Student: One arginine stands out on a helix of the target, the regulatory protein RecX from Bradymonadales, because acidic and hydrophobic side chains of a 91-residue minibinder crowd around it.

The target sequence is: MKSLKSDAKEHTREDVEAAAYRFLARRDHACGELRQKLGRYDFEPELVEAVLSELVDRGYLDDARFAETQGQALARKGWGPAQIAHRLRQRGVESVHIDAVLDLVEAEASFRVRASEYLRGKFGAPETLDERAQRRAFRHMVYRGYAPGLVRRLLFDA

The starting binder is: MTYDLNVLVFPIRDEDGLFYNVGFEVEPSSDEDDDDHGPKYDISFEFPADGMTDDEVRAEVNKYVKQAAEEVRAEGFDIGEIIFHELPELD

A model of the two together, with the target as the first chain:
Amino acid sequence: MKSLKSDAKEHTREDVEAAAYRFLARRDHACGELRQKLGRYDFEPELVEAVLSELVDRGYLDDARFAETQGQALARKGWGPAQIAHRLRQRGVESVHIDAVLDLVEAEASFRVRASEYLRGKFGAPETLDERAQRRAFRHMVYRGYAPGLVRRLLFDA
Amino acid sequence: MTYDLNVLVFPIRDEDGLFYNVGFEVEPSSDEDDDDHGPKYDISFEFPADGMTDDEVRAEVNKYVKQAAEEVRAEGFDIGEIIFHELPELD
Repeated sequence: MKSLKSDAKEHTREDVEAAAYRFLARRDHACGELRQKLGRYDFEPELVEAVLSELVDRGYLDDARFAETQGQALARKGWGPAQIAHRLRQRGVESVHIDAVLDLVEAEASFRVRASEYLRGKFGAPETLDERAQRRAFRHMVYRGYAPGLVRRLLFDA
Repeated sequence: MTYDLNVLVFPIRDEDGLFYNVGFEVEPSSDEDDDDHGPKYDISFEFPADGMTDDEVRAEVNKYVKQAAEEVRAEGFDIGEIIFHELPELD
């Protein structure tokens, strides 16, 4: 008797699809993000790629749409361009889509304006800050993802 | 309602030395309905870290995690999971 106990690791394409749709039912994903989540299962890599390609072809995955939606949301919350880029990159979004959403966000309201408004809301008018408070504000603004040169101009050239 | 607490750890060095920024974002533990409750809870702390060991840094971060959880609860929310993220230094 041939004991072809193809156990444990025999997953069908339908198994991969079911897992993918469960994730997508909760929220939108970047293709790379979903690939990473599906990688937690013992799926054959070729099946995962085939399912992802199908979802892209059907429009269930769209990295440009994902980057635009998420990037604009992050910008509305006061995150600067370096943090927006970092978070999208961590989700597997390619540079072309990251650059596009940063351009879109910049066109809606420049990051200089966004940085100035965030800084004033958090720390008050820059001219009211002593040197130690200015350095604390500088560190916080860089943490938020604003360029150090821009932040220096907002804090020290006002 | 229960929120997961994301802990963002960000070291930065300037003329005053090495500092850690420890930021917090909250997300609903359930994925439904709370698009209005995104990270409007802008909670962050900073501490000087020159001369600190890795264990001392972790202890200080954990102290701020407790403070952030208390602030989130003061806003009327419960904490579910606490998730740590190390962010690369941004220049």

How are mutations to this binder judged?

Tutor: Each candidate is compared with the incumbent, the best design so far. Structures and outcomes alike are computed predictions, with nothing measured in a lab.

Student: The first candidate has alanine in place of Phe19, serine in place of Pro39 and glutamine in place of Pro88. Phe19 rests against that arginine, the target's Arg139. Pro88 touches target His86, and Pro39 has no regular partner. What happens?

Tutor: Together they are expected to hurt badly, and the binder can no longer be placed reliably. Losing the ring against Arg139 may matter, but no mutation is isolated.

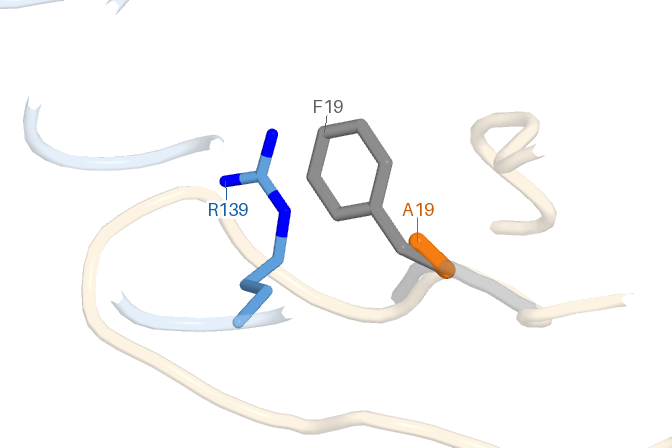
Alanine in place of Phe19 is overlaid on the earlier pose beside target Arg139, with the old side chain gray, the new one orange and the target blue. The close-ups each come from a single predicted structure, whose polar contacts are dashed; the discussion ignores those that don't recur across predictions.

Student: Glu46, on the binder's third strand, forms salt bridges with target Arg136 and Arg139. What about aspartate in place of Glu46?

Tutor: That is expected to hurt greatly, leaving the binding arrangement uncertain. The charge is unchanged, so the shorter side chain probably lacks the reach.

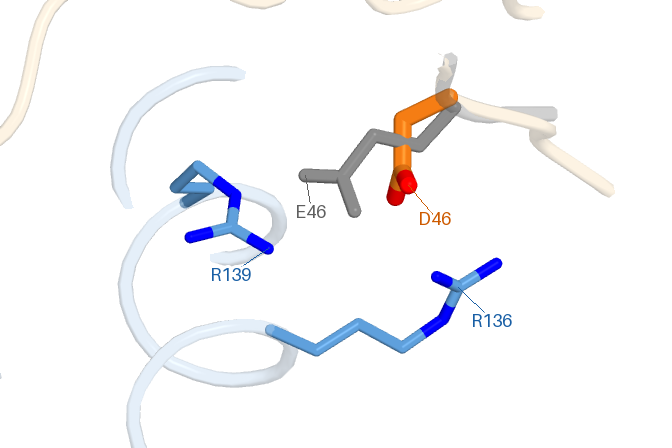
Aspartate in place of Glu46 is overlaid on the earlier pose near target Arg136 and Arg139.

Student: And methionine in place of Glu46, facing those same arginines?

Tutor: Expect it to hurt severely, with no dependable complex predicted. Methionine has length but no charge, suggesting that reach alone is insufficient.

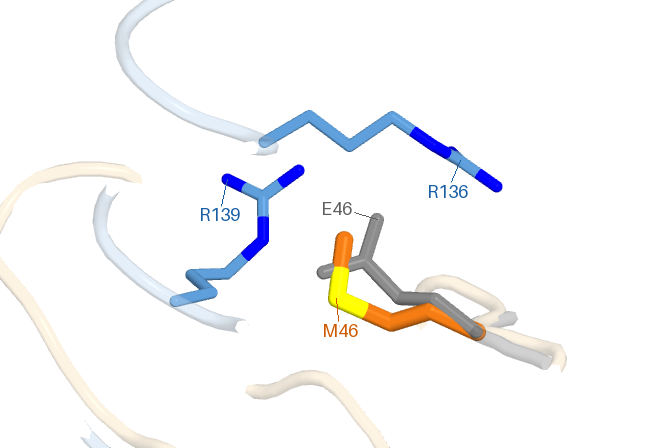
Methionine in place of Glu46 is overlaid on the earlier pose near target Arg136 and Arg139.

Student: Next come lysine in place of Glu46, serine in place of Glu15 and serine in place of Pro88. Glu15 pairs with target Arg135, and the others sit as before.

Tutor: This set is expected to hurt heavily, and its placement is unclear. The arginines plausibly repel lysine, though either serine could contribute.

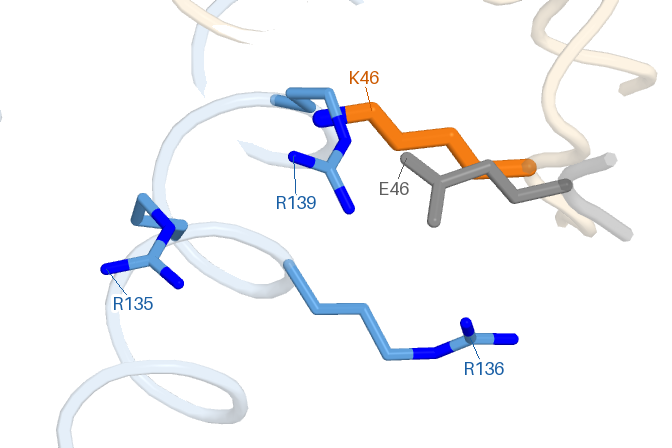
Lysine in place of Glu46 is overlaid on the earlier pose near target Arg135, Arg136 and Arg139.

Student: On the first strand, binder Ile12 lies against target Arg139 and Val142. How does glutamate in place of Ile12 fare?

Tutor: It is expected to hurt, and no trustworthy arrangement emerges. Despite the nearby arginine, this spot probably wants a nonpolar group against Val142.

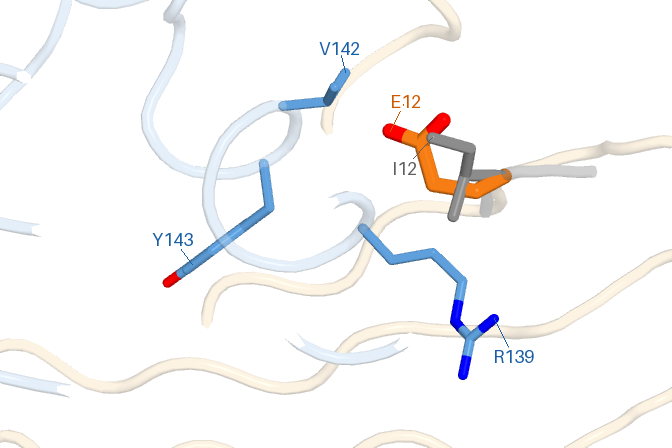
Glutamate in place of Ile12 is overlaid on the earlier pose near target Arg139, Val142 and Tyr143.

Student: Binder Asn21, on the second strand, touches target Tyr143. What does methionine in place of Asn21 do?

Tutor: It is expected to help, and this candidate becomes the incumbent. Methionine keeps the Tyr143 contact and reaches target His140. A flexible, nonpolar chain likely fits these rings better than a short amide.

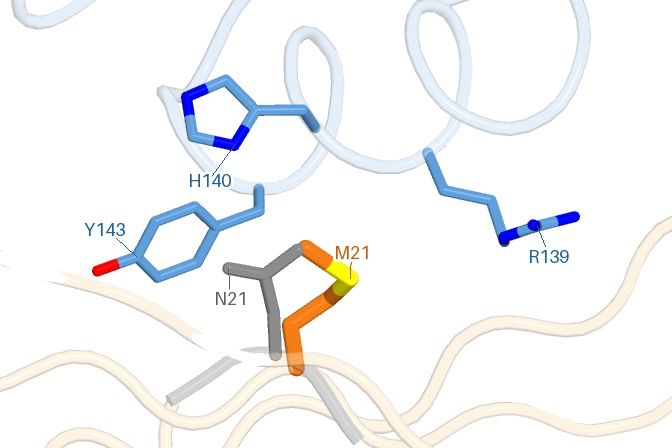
Methionine in place of Asn21 appears with target Arg139, His140 and Tyr143.

Student: Now take tryptophan in place of Phe10, leucine in place of Asp16 and tyrosine in place of Asp33. On the target, Phe10 covers Val142 and Tyr143, Asp16 pairs with Arg135 and Arg139, and Asp33 grazes Arg26.

Tutor: The combination is expected to hurt sharply, with no reliable docking. An oversized ring or the lost salt bridges could be responsible.

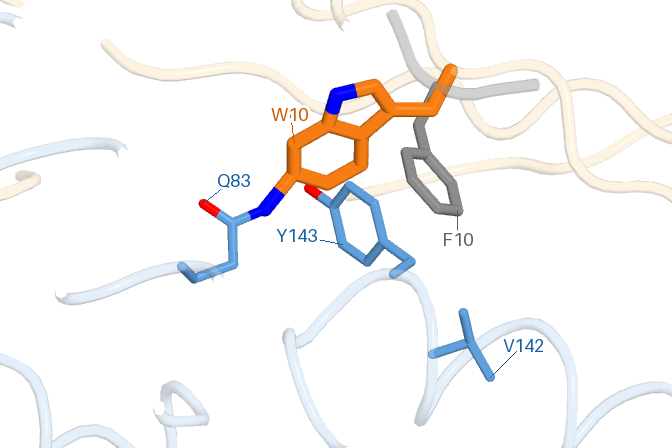
Tryptophan in place of Phe10 appears with target Gln83, Val142 and Tyr143.

Student: What about methionine in place of Phe10, valine in place of Ile12 and leucine in place of Asp34? The first two positions meet the target around Val142, while Asp34 brushes target Arg26.

Tutor: These are expected to help, and all are carried forward. Met10 and Val12 keep their predecessors' partners, while Leu34 has no lasting contact. Binder Leu8, Asp14 and Glu25 gain packing against target Tyr143, Phe138 and Trp79, respectively, while Met21 leaves target His140 and Pro88 leaves target His86. Slimmer side chains may let the strand settle better, but no single mutation can be credited.

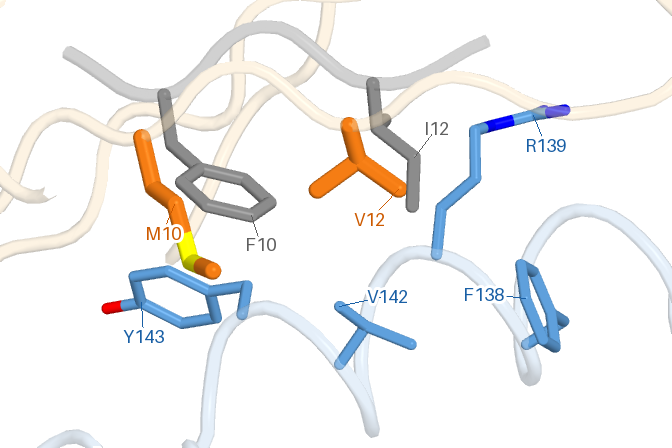
Valine in place of Ile12 and methionine in place of Phe10 appear with target Phe138, Arg139, Val142 and Tyr143.

Student: Binder Glu25 forms salt bridges with target Lys77 and Arg87 and hydrogen-bonds to target Trp79. What follows from arginine in place of Glu25?

Tutor: The mutation is expected to help, giving a new incumbent. Arg25 lies against Arg87 despite their like charges, and binder Glu27 gains a salt bridge to Arg87. That pairing may compensate, though the contacts do not fully explain the gain.

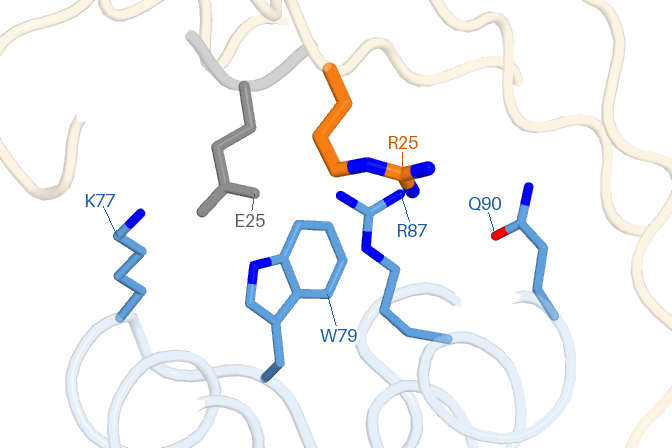
Arginine in place of Glu25 appears with target Lys77, Trp79, Arg87 and Gln90.

Student: Consider alanine in place of Met10, asparagine in place of Met21 and glutamate in place of Asp42. Both methionines touch target Tyr143, and Asp42 bridges target Lys122 and Arg144.

Tutor: They are expected to hurt greatly, and the binder's position becomes uncertain. Reduced packing around Tyr143 is a plausible cause, consistent with the earlier preference for Met21, but the longer acid could also matter.

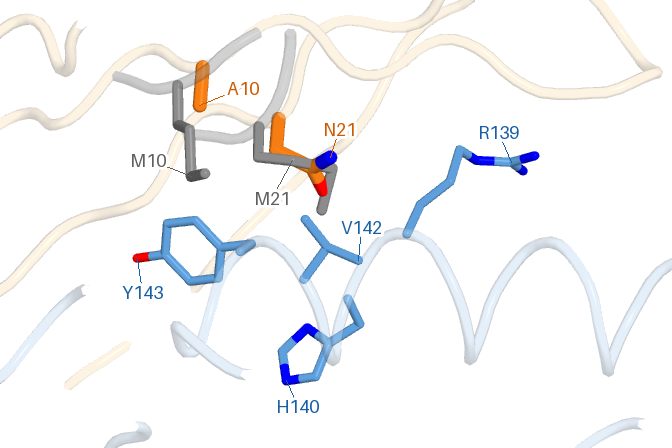
Asparagine in place of Met21 and alanine in place of Met10 appear with target Arg139, His140, Val142 and Tyr143.

Student: In the loops, what about glutamate in place of Asp14, tyrosine in place of Asp16 and tryptophan in place of Leu90? The aspartates pair with target Arg139 and Arg135, respectively, and Leu90 nestles among target Ala82, Val142, Gly145 and Pro148.

Tutor: Expect this candidate to hurt badly. Glu14 bridges both arginines, Tyr16 touches Arg135 without a salt bridge, and Trp90 adds target Tyr146 and Ala147. Crowding or the lost charge might outweigh those additions, but the contacts give no clear explanation.

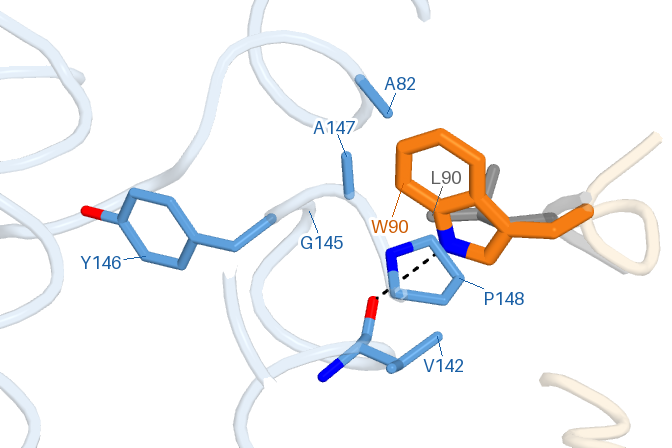
Tryptophan in place of Leu90 appears with target Ala82, Val142, Gly145, Tyr146, Ala147 and Pro148.

Student: Binder Glu86, on the fourth strand, only skims target His86. And with serine in place of Glu86?

Tutor: Essentially no change is expected, so the incumbent stays. Serine finds no stable partner, while binder Asp31 and Glu32 pick up contacts with target Arg27 and Arg26. Position 86 seems peripheral.

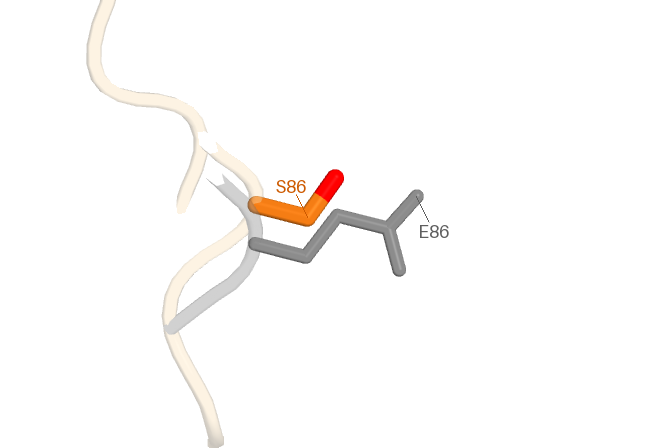
Serine in place of Glu86 appears with no target residue close enough to draw.

Student: Binder Ser44 hydrogen-bonds to target His140. How about histidine in place of Ser44?

Tutor: It is expected to hurt severely. Histidine keeps the hydrogen bond and adds packing, but binder Glu27 loses target Arg87, and binder His85 loses its hydrogen bond to target Gln90. The extra bulk may disturb the fit farther away.

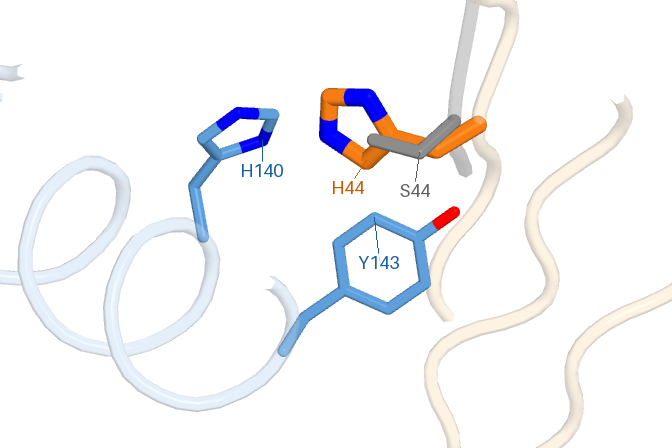
Histidine in place of Ser44 appears with target His140 and Tyr143.

Student: Suppose we have isoleucine in place of Val12, leucine in place of Asp33 and serine in place of Asp42. On the target, Val12 touches Arg139 and Val142, Asp33 now hydrogen-bonds to Gln70, and Asp42 pairs with Lys122 and Arg144.

Tutor: That is expected to hurt a great deal. The binder shifts, and although Ile12 adds target Tyr143, Leu33 loses the hydrogen bond and Ser42 loses the salt bridges. Those polar losses are likely contributors, though neither is isolated.

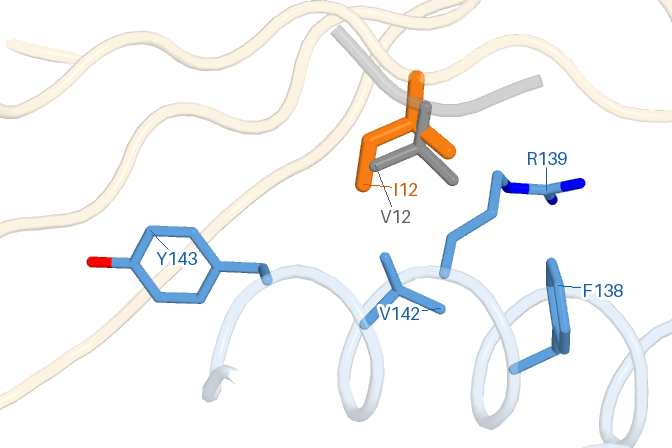
Isoleucine in place of Val12 appears with target Phe138, Arg139, Val142 and Tyr143.

Student: Binder Met21 now lies against target Arg139 and Tyr143. What of phenylalanine in place of Met21?

Tutor: The ring is expected to hurt sharply, and no convincing complex results. Being nonpolar is apparently insufficient, and the space may need methionine's slim, flexible shape.

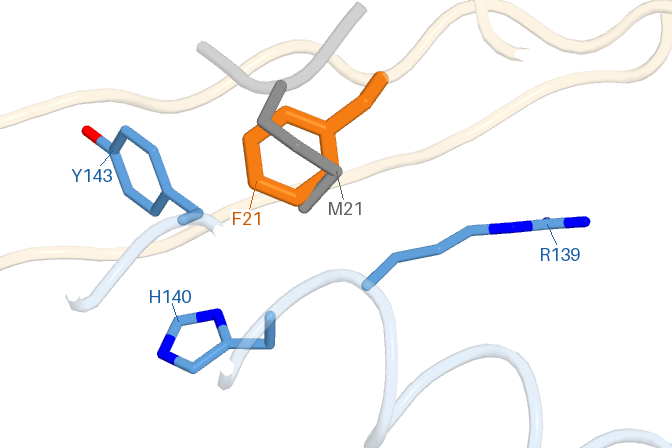
Phenylalanine in place of Met21 appears with target Arg139, His140 and Tyr143.

Student: In the incumbent, Glu46 touches target Arg136 and pairs with target Arg139. What happens with tyrosine in place of Glu46?

Tutor: Tyrosine is expected to hurt greatly, leaving the placement unresolved. As with aspartate, methionine and lysine, the likely problem is that it does not combine negative charge with reach.

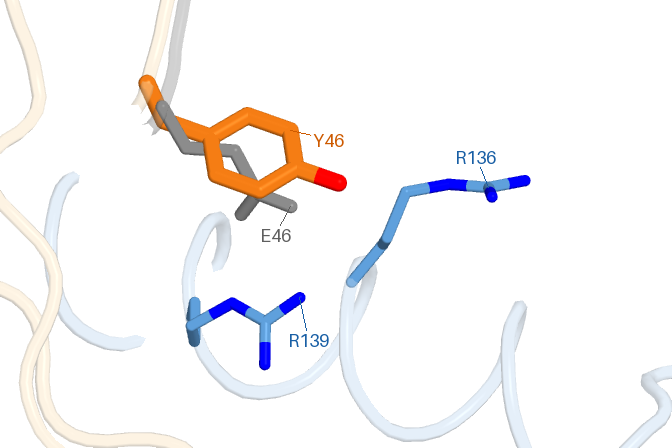
Tyrosine in place of Glu46 is overlaid on the earlier pose near target Arg136 and Arg139.

Student: Binder Glu27 has its salt bridge to target Arg87. How does leucine in place of Glu27 fare?

Tutor: Expect it to hurt heavily. Leucine makes no persistent contact, which suggests that the salt bridge matters, perhaps by offsetting repulsion between binder Arg25 and target Arg87.

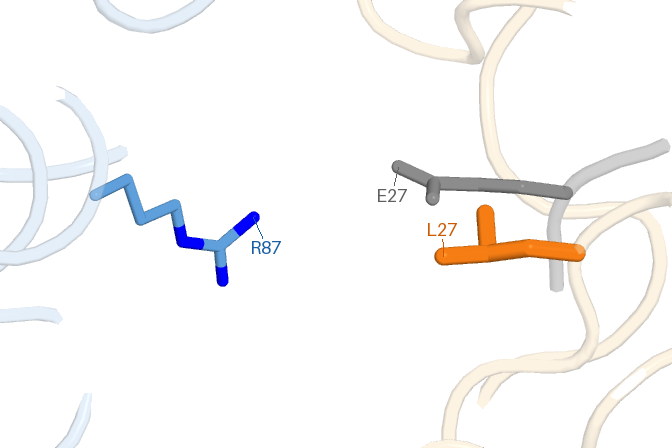
Leucine in place of Glu27 appears with target Arg87.

Student: Which design is best overall?

Tutor: The one with methionine in place of both Phe10 and Asn21, valine in place of Ile12, arginine in place of Glu25 and leucine in place of Asp34. Its interface is confidently modelled and predicted to be far better than the starting one.

Its sequence is: MTYDLNVLVMPVRDEDGLFYMVGFRVEPSSDEDLDDHGPKYDISFEFPADGMTDDEVRAEVNKYVKQAAEEVRAEGFDIGEIIFHELPELD

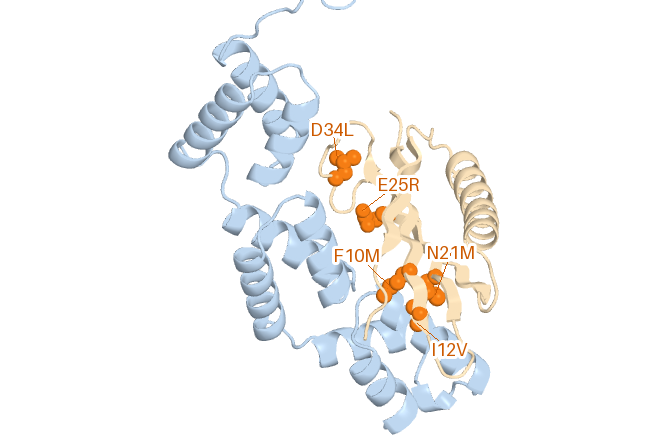
The whole final complex shows the target in pale blue and the binder in pale orange, with side chains that differ from the start as orange spheres.

Student: So what does this target want from a binder?

Tutor: The predictions favor a nonpolar patch surrounded by acids. Binder Leu8, Met10, Val12, Phe19 and Met21 cover the target helix bearing Arg139, Val142 and Tyr143, with Leu90 alongside. Position 21 does best with flexible methionine, and position 12 prefers a nonpolar side chain to glutamate.

Among the binder's acids, the clearest cases are Glu46, facing target Arg136 and Arg139, and Glu27, facing target Arg87 with binder Arg25 beside it. Binder Asp14, Asp16 and Asp42 also pair with basic residues, although they change only alongside other mutations.

The predictions argue against shortening or neutralizing Glu46, removing the charge of Glu27, or putting rings at binder positions 21 and 44. Extra local contact is not favored when it comes at the expense of salt bridges elsewhere.